The target is the HEPN domain-containing protein from Pyrobaculum, and the binder is a nanobody. Both are numbered sequentially along the chains shown.

Target sequence: MLDGAASELLKKVSEACRDEAFYRAHRDICIAARLALLNVKGGGVKLRPSLLRLESLSDKKAASYVLREIRREVGPVTDGESLKRAAAALVYRRLAERL

Starting nanobody: DVQLVESGGGLVQPGGSLRLSCAASGRTISTDAMGWFRQAPGKEREFVVAINKYNIQFDAVSLEGRFTISRDNAKNTVYLQINSLRPEDTAVYYCASISSRRGGGGGIEYIVHYWGQGTLVTVSS

This is the structural model for those sequences.
Amino acid sequence: MLDGAASELLKKVSEACRDEAFYRAHRDICIAARLALLNVKGGGVKLRPSLLRLESLSDKKAASYVLREIRREVGPVTDGESLKRAAAALVYRRLAERL
Amino acid sequence: DVQLVESGGGLVQPGGSLRLSCAASGRTISTDAMGWFRQAPGKEREFVVAINKYNIQFDAVSLEGRFTISRDNAKNTVYLQINSLRPEDTAVYYCASISSRRGGGGGIEYIVHYWGQGTLVTVSS
């Protein structure tokens, strides 16, 4: 479960990611935010780009990069809650580095 | 000349709330990253909360969401709402215009472009 501060951050980031200019400038952040908001059921989820059903090559490349960063923290297979926490942490860190 | 002027500090009881204001002049801050820092007696100035140009808030995790930053672009002003005040929140609070980068130790390095004068908040036990 994400706490209230993390949930609010993800809501605002998701809204910002609807803007094309923001999305293109922060593709990694937007992909990580989508990962943090996935409704993944069960214990094990394999961390690969197909989780997001991405169409563009740029999105697929960003997803591969983002997933590599998350896998370093939680491994190649993890539960949905660990995925959400790691993805949310990545969103925060990347945004906080780009003020 | 760019100036940031804080106001709204004072004496409050534990559990109370307080809203600080930071009025900017000399530049429009609507697309700036702005932040609040604080310095308790005998301690170093520490990061409290920031708002980026997309109006996304970043706060120090240890503050448990008790601090909320907001912006009123029509008034060229930034606010800090402090809830559930505790004696350890006693400090001089500073408004700042900031940017950031990845720090050498893996944390966030804040670069302050302009500091305000500070406003004192005292929480009496």
């Amino acid at each position: 479960m994400l706490d209230g501060a993390a949930s609010e951050l993800l809501k605002k980031v998701s809204e910002a990611c609807r803007d094309e200019a923001f999305y293109r400038a922060h593709r990694d952040i937007c992909i990580a935010a989508r990962l943090a908001l996935l409704n993944v059921k069960g214990g094990g989820v394999k961390l690969r780009p197909s989780l997001l059903r991405l169409e563009s090559l740029s999105d697929k490349k960003a997803a591969s990069y983002v997933l590599r960063e998350i896998r370093r923290e939680v491994g190649p297979v993890t539960d949905g809650e660990s995925l959400k926490r790691a993805a949310a942490a990545l969103v925060y860190r990347r945004l906080a580095e780009r003020l | 000349d760019v100036q940031l002027v804080e106001s709204g500090g004072g004496l409050v009881q534990p559990g109370g709330s307080l809203r600080l204001s930071c009025a900017a002049s000399g530049r429009t801050i609507s697309t700036d990253a702005m932040g609040w820092f604080r310095q308790a007696p005998g301690k170093e100035r520490e990061f409290v909360v920031a708002i980026n140009k997309y109006n996304i808030q970043f706060d120090a995790v240890s503050l448990e969401g008790r601090f909320t930053i907001s912006r009123d672009n029509a008034k060229n002003t930034v606010y800090l709402q402090i809830n559930s005040l505790r004696p350890e929140d006693t400090a001089v609070y500073y408004c700042a215009s900031i940017s950031s980068r990845r720090g050498g130790g893996g944390g966030i390095e804040y670069i302050v472009h302009y500091w305000g004068q500070g406003t004192l908040v005292t929480v009496s036990s």

Every structure here is a computed model, and whether each change helps or hurts binding is likewise a computational prediction that no experiment has confirmed.

## S100N/I108L

Q: Ser100 and Ile108 both sit in the nanobody's CDR3. Ser100 hydrogen-bonds through its side chain to the backbone of the target's Ala96, Glu97 and Leu99, while Ile108 lies against Ala96 and Glu97. What happens if they become Asn and Leu?

A: The candidate is expected to be a far weaker binder, so the starting nanobody remains the best design so far. The model no longer places either new residue with confidence. Asn is still polar but larger than Ser, so it may not fit the same small space; the pairing leaves open which substitution matters more.

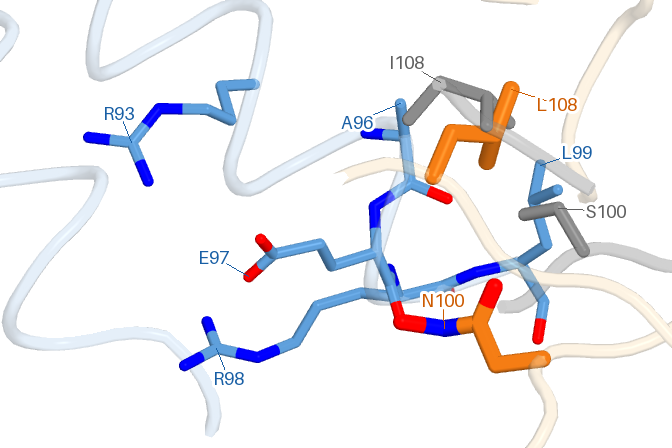
S100N/I108L, with the old side chains in gray, the new ones in orange and the target's Arg93, Ala96, Glu97, Arg98 and Leu99 in blue. Only one of the repeated predictions is pictured each time, with dashes for its possible hydrogen bonds; the text goes by what most predictions agree on, which may be fewer bonds.

## Y110R

Q: Tyr110, also in CDR3, rests its ring on the target's Leu99. Can Arg take over?

A: This substitution is predicted to weaken binding greatly, and it is not kept. The contact between Tyr110 and Leu99 gives way to an arrangement the model cannot settle. A likely reason is that Arg swaps an aromatic ring for a charged chain beside a greasy leucine, which offers that charge no partner.

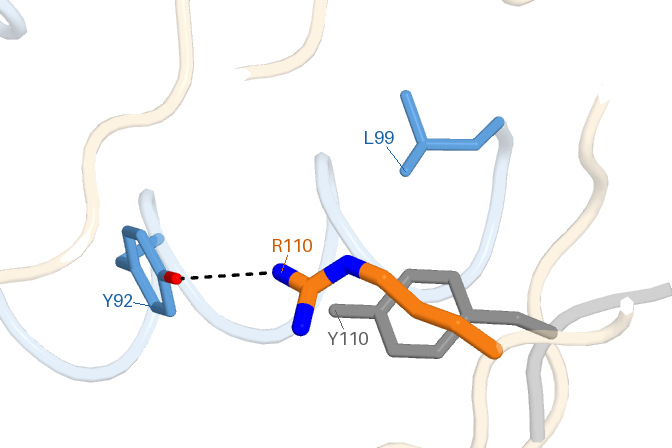
Y110R, shown with the target's Tyr92 and Leu99.

## Y54T/I98F

Q: Tyr54 in CDR2 lies against the target's Phe22, and Ile98 in CDR3 only grazes Leu99. What if the first loses its ring and the second gains one?

A: Affinity is expected to be reduced, and by a wide margin; the starting nanobody stands. Neither new side chain has a reliable position in the model. Thr is much smaller than Tyr and cannot offer Phe22 an aromatic partner, which may contribute, but the effect of I98F cannot be separated from it.

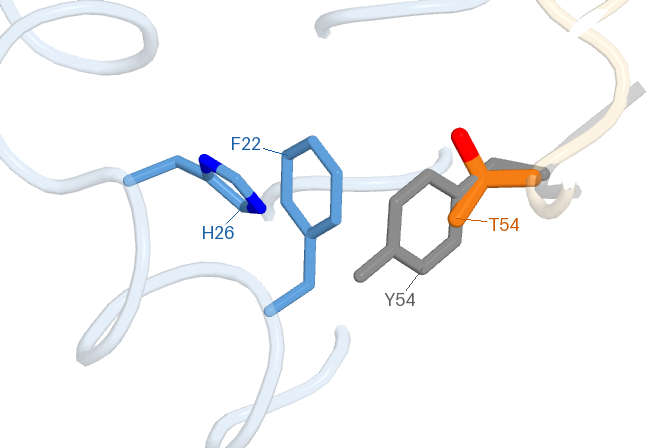
Y54T, laid onto the earlier design's pose, with the target's Phe22 and His26.

## I56L/S100A

Q: Ile56 in CDR2 sits against the target's Leu95. Here it becomes Leu, a close relative, while Ser100 is trimmed to Ala. Are such modest changes tolerated?

A: No: the pair is expected to make a much weaker binder, and it is set aside. The modelled interface loses its definition at both positions. Ala has no hydroxyl, so it cannot make the side-chain hydrogen bonds that Ser100 makes to the backbone of Ala96, Glu97 and Leu99. That is a plausible cause, though I56L may share the blame.

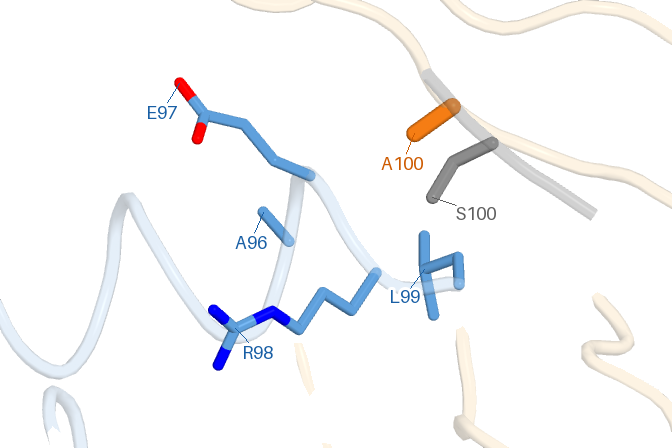
S100A, shown with the target's Ala96, Glu97, Arg98 and Leu99.

## Y54N/F58Y

Q: Phe58 in CDR2 touches four target residues: Tyr92, Leu95, Ala96 and Leu99. What if it gains a hydroxyl as Tyr, while Tyr54 becomes Asn?

A: Binding is predicted to weaken sharply, so neither substitution is carried forward. No dependable placement emerges for either residue. Tyr58 would bring a polar group to a largely greasy patch, and Asn54 would lack the ring that meets Phe22; either could be responsible, and the candidate does not say which.

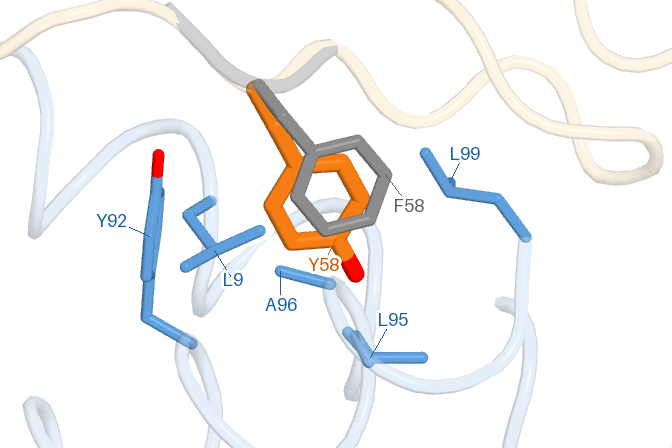
F58Y, laid onto the earlier design's pose, with the target's Leu9, Tyr92, Leu95, Ala96 and Leu99.

## F58M

Q: Now Phe58 changes alone, to Met. Does this patch need an aromatic ring?

A: Apparently not: F58M is expected to enhance affinity, and it becomes the best design so far. Met58 keeps all four of Phe58's contacts, with Tyr92, Leu95, Ala96 and Leu99. Elsewhere, Tyr54 gains a hydrogen bond to the target's His26, and Ile98 now rests more fully on Leu99. Met is greasy but flexible, which may let it suit this patch while its neighbors settle.

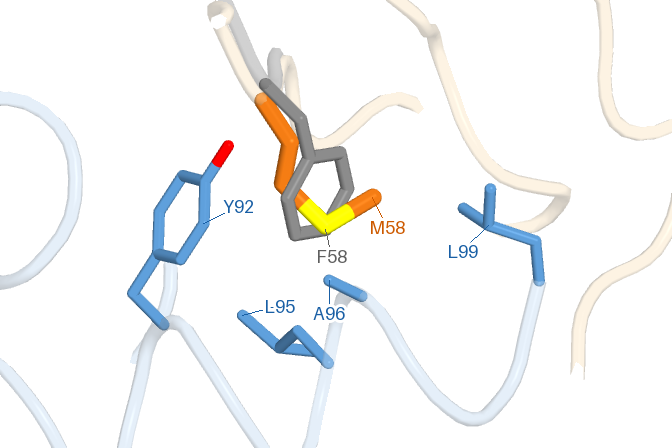
F58M, shown with the target's Tyr92, Leu95, Ala96 and Leu99.

## R101I/R102S

Q: Two neighboring arginines in CDR3 lose their charge. Arg101 hardly meets the target's Glu97, whereas Arg102 forms a salt bridge with it, despite lying near the like-charged Arg93 and Arg94. Is the charge worth keeping?

A: It seems so, since the candidate is predicted to be a far weaker binder and the F58M design stays in place. Both new residues lack a trustworthy position. Ser cannot form a salt bridge with Glu97, and that loss probably outweighs any relief from the nearby arginines, although R101I was changed at the same time.

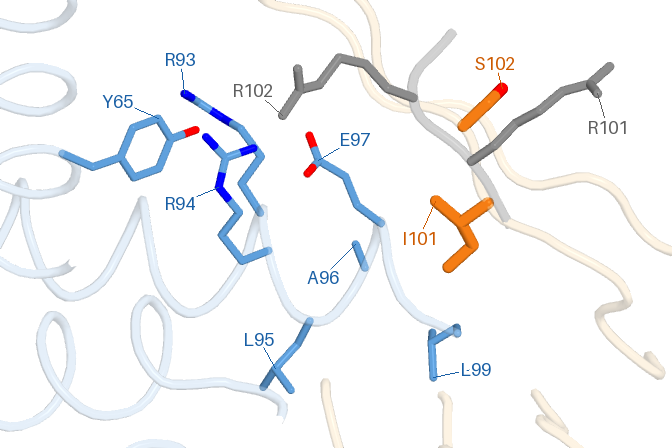
R101I/R102S, shown with the target's Tyr65, Arg93, Arg94, Leu95, Ala96, Glu97 and Leu99.

## D59N/S100D

Q: Asp59 in CDR2 hydrogen-bonds to the target's Tyr92 through its own backbone. It becomes Asn, while Ser100 becomes Asp. Does it matter where the negative charge sits?

A: This combination is expected to reduce affinity severely, and the best design so far is unchanged. The model commits to no clear position for Asn59 or Asp100. One plausible problem is that Asp100 puts a negative charge close to the target's Glu97, but the share owed to D59N is unknown.

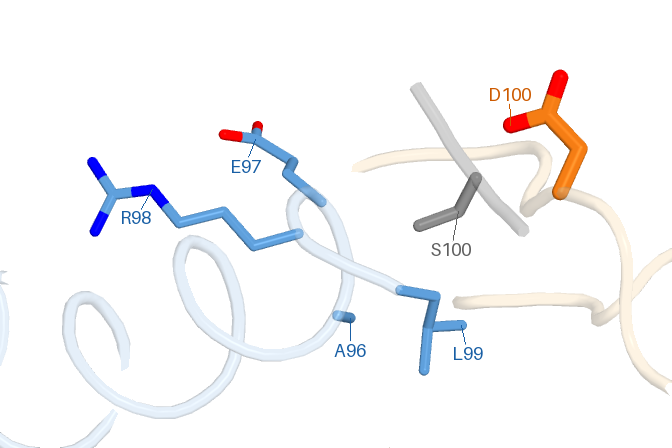
S100D, shown with the target's Ala96, Glu97, Arg98 and Leu99.

## S100Q/I108L

Q: Ser100 is tried as Gln, again with I108L. Can a longer polar side chain keep the hydrogen bonds to the target's backbone?

A: The prediction is again much weaker binding, and nothing is carried forward. The Ser100 hydrogen bonds and the Ile108 contacts with Ala96 and Glu97 have no confident replacement. Gln is considerably bulkier than Ser, so crowding is a fair guess, but I108L is once more a confounding partner.

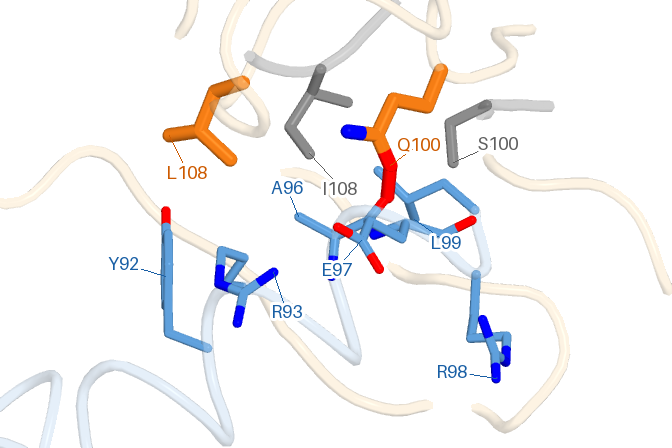
S100Q/I108L, shown with the target's Tyr92, Arg93, Ala96, Glu97, Arg98 and Leu99.

## Y110F

Q: Tyr110 keeps its ring but loses its hydroxyl. Is the ring against Leu99 enough?

A: Not entirely, it seems: Y110F is expected to be a weaker binder, though the fall is smaller than with Y110R, and Tyr is retained. Phe110 still rests on Leu99, but Met58 and Ile98 both lose their contacts with that same leucine. The hydroxyl may help hold the surroundings in place, yet the listed contacts do not show how.

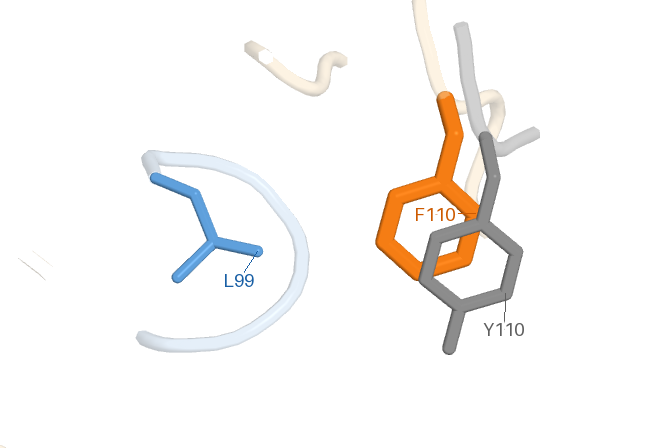
Y110F, shown with the target's Leu99.

## I56L/Y110F

Q: Y110F returns, joined by I56L. In the best design so far, Ile56 reaches the target's Val13, Phe22 and Leu95. Does Leu at 56 make up for the change at 110?

A: No, the pair is predicted to weaken binding by a large margin and is dropped. Both positions lose their confident placement. Because Y110F alone does less damage, I56L probably adds harm of its own here; Leu is as greasy as Ile but differently branched, and may fill the space less well.

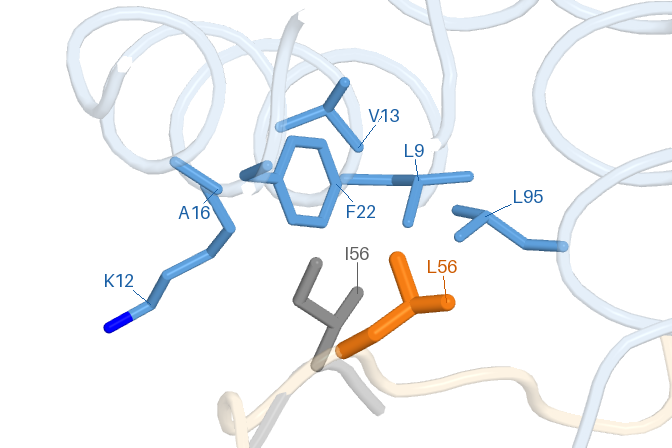
I56L, laid onto the earlier design's pose, with the target's Leu9, Lys12, Val13, Ala16, Phe22 and Leu95.

## A33I

Q: Ala33 in CDR1 is a small residue lying against the target's Leu99. Would a bigger greasy side chain grip better?

A: On the contrary, A33I is expected to be a far weaker binder, and Ala33 remains. Its contact with Leu99 is replaced by no clear arrangement. Ile is as compatible with leucine in polarity, so size is the likelier difficulty: there may simply be no room.

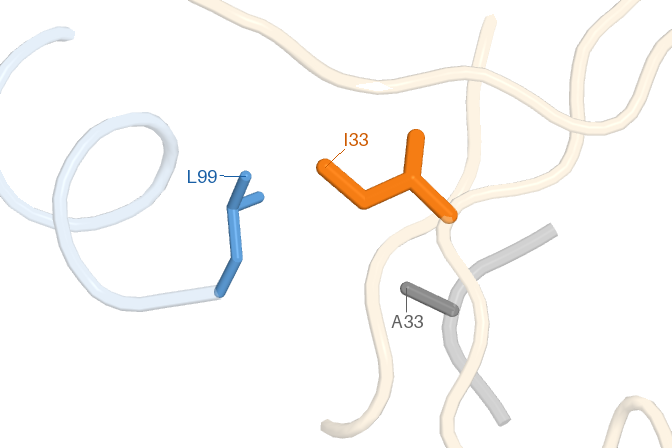
A33I, shown with the target's Leu99.

## R101H

Q: Arg101 now changes by itself, to His. How much rides on a residue that hardly meets Glu97?

A: Very little, apparently: predicted affinity is about the same, so the best design so far is left as it is. His101 has the same marginal contact with Glu97 that Arg101 had. With so little touching the target before or after, a near-neutral result is unsurprising.

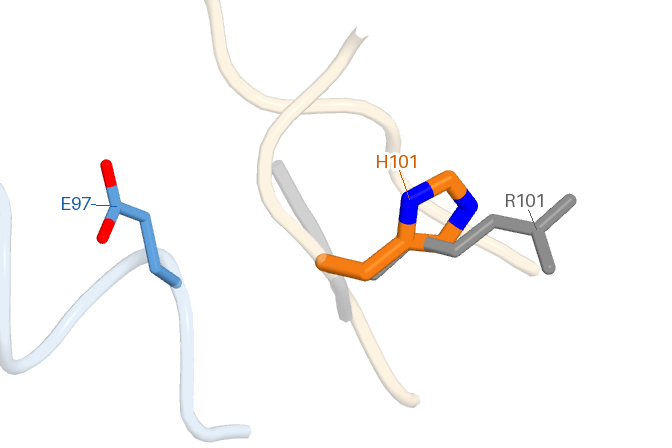
R101H, shown with the target's Glu97.

## I98T/I108E

Q: Two greasy CDR3 residues turn polar: Ile98, which rests on Leu99, becomes Thr, and Ile108, against Ala96 and Glu97, becomes Glu. Can this region accept them?

A: The candidate is expected to bind far more weakly and is not adopted. Neither residue keeps a well-defined place. Glu108 would set a negative charge beside the target's own Glu97, a likely source of repulsion, though I98T could also contribute.

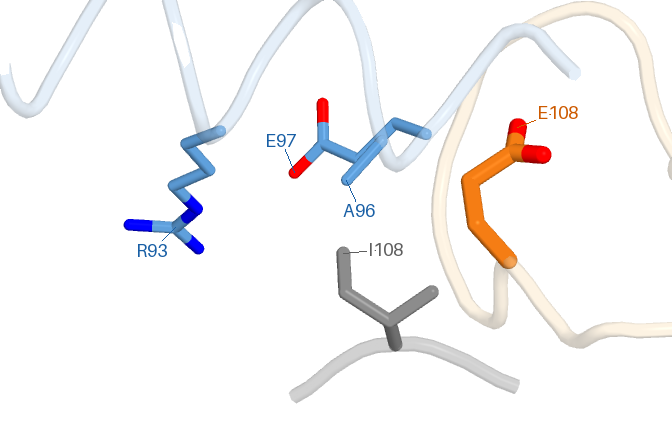
I108E, laid onto the earlier design's pose, with the target's Arg93, Ala96 and Glu97.

## D59E/G106S

Q: Asp59 grows by one carbon to Glu, keeping its charge, and Gly106, a CDR3 residue with no steady target contact, becomes Ser. Does either small step register?

A: Together they are predicted to strengthen binding, and both join F58M in the best design so far. Glu59 keeps the backbone hydrogen bond to Tyr92, and Ser106 just reaches Arg93. These contacts hardly explain the gain, and the two substitutions cannot be ranked against each other.

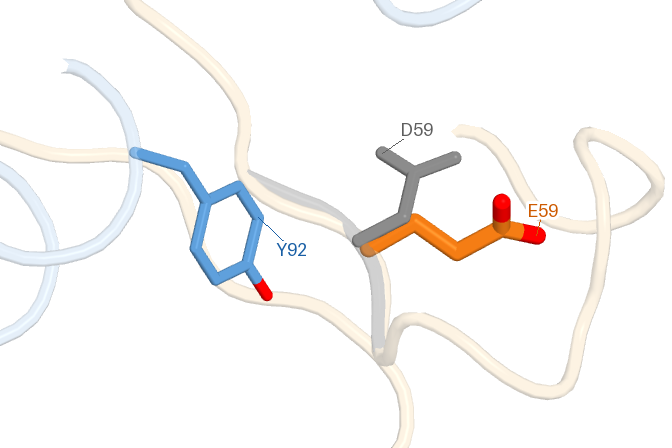
D59E, shown with the target's Tyr92.

## I98L/I108F

Q: Ile98, now only brushing Leu99, becomes Leu, and Ile108 becomes Phe. Does more greasy bulk help?

A: It does not: affinity is expected to drop greatly, and the best design so far is kept. The model loses its grip on both positions. Phe108 is larger than Ile and may crowd Ala96 and Glu97, but I98L changes too, so this remains a guess.

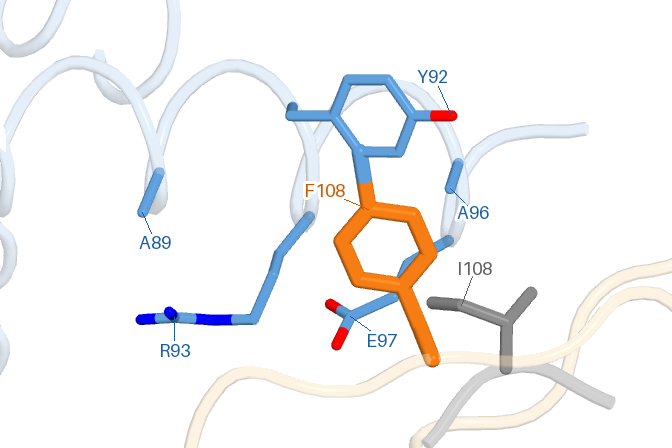
I108F, shown with the target's Ala89, Tyr92, Arg93, Ala96 and Glu97.

## What this target wants

The overall best design carries F58M, D59E and G106S, and is predicted to be a far stronger binder than the starting nanobody.

Final nanobody: DVQLVESGGGLVQPGGSLRLSCAASGRTISTDAMGWFRQAPGKEREFVVAINKYNIQMEAVSLEGRFTISRDNAKNTVYLQINSLRPEDTAVYYCASISSRRGGGSGIEYIVHYWGQGTLVTVSS

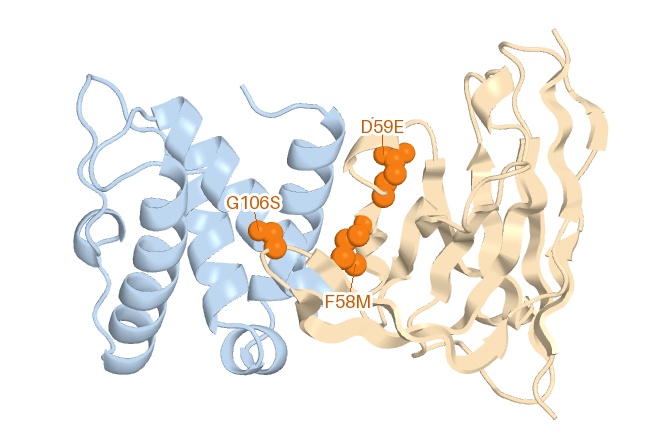
The whole final complex, with the target in pale blue, the binder in pale orange and the side chains that differ from the start as orange spheres.

The predictions favor a snug, mostly greasy surface around the target's Leu95, Ala96 and Leu99, framed by a few exact polar contacts. At 58, flexible Met is favored over Phe. At 33, small Ala suits Leu99 and Ile does not. At 110, Tyr is preferred: Phe costs something and Arg far more.

Ser100 appears valuable for its short side chain, which hydrogen-bonds to the target's backbone; Asn, Ala, Asp and Gln all accompany large predicted losses, though always with a second substitution. The same caution covers keeping Ile at 56 and 108, an aromatic Tyr at 54, and Arg102 for its salt bridge with Glu97. At 59, Glu appears in a favorable pair and Asn in an unfavorable one, while the hydrogen bond to Tyr92 comes from the backbone. Position 101 looks tolerant of His.

What to avoid, on these predictions, is extra bulk where the fit is tight, negative charge near Glu97, and unpaired charge against Leu99.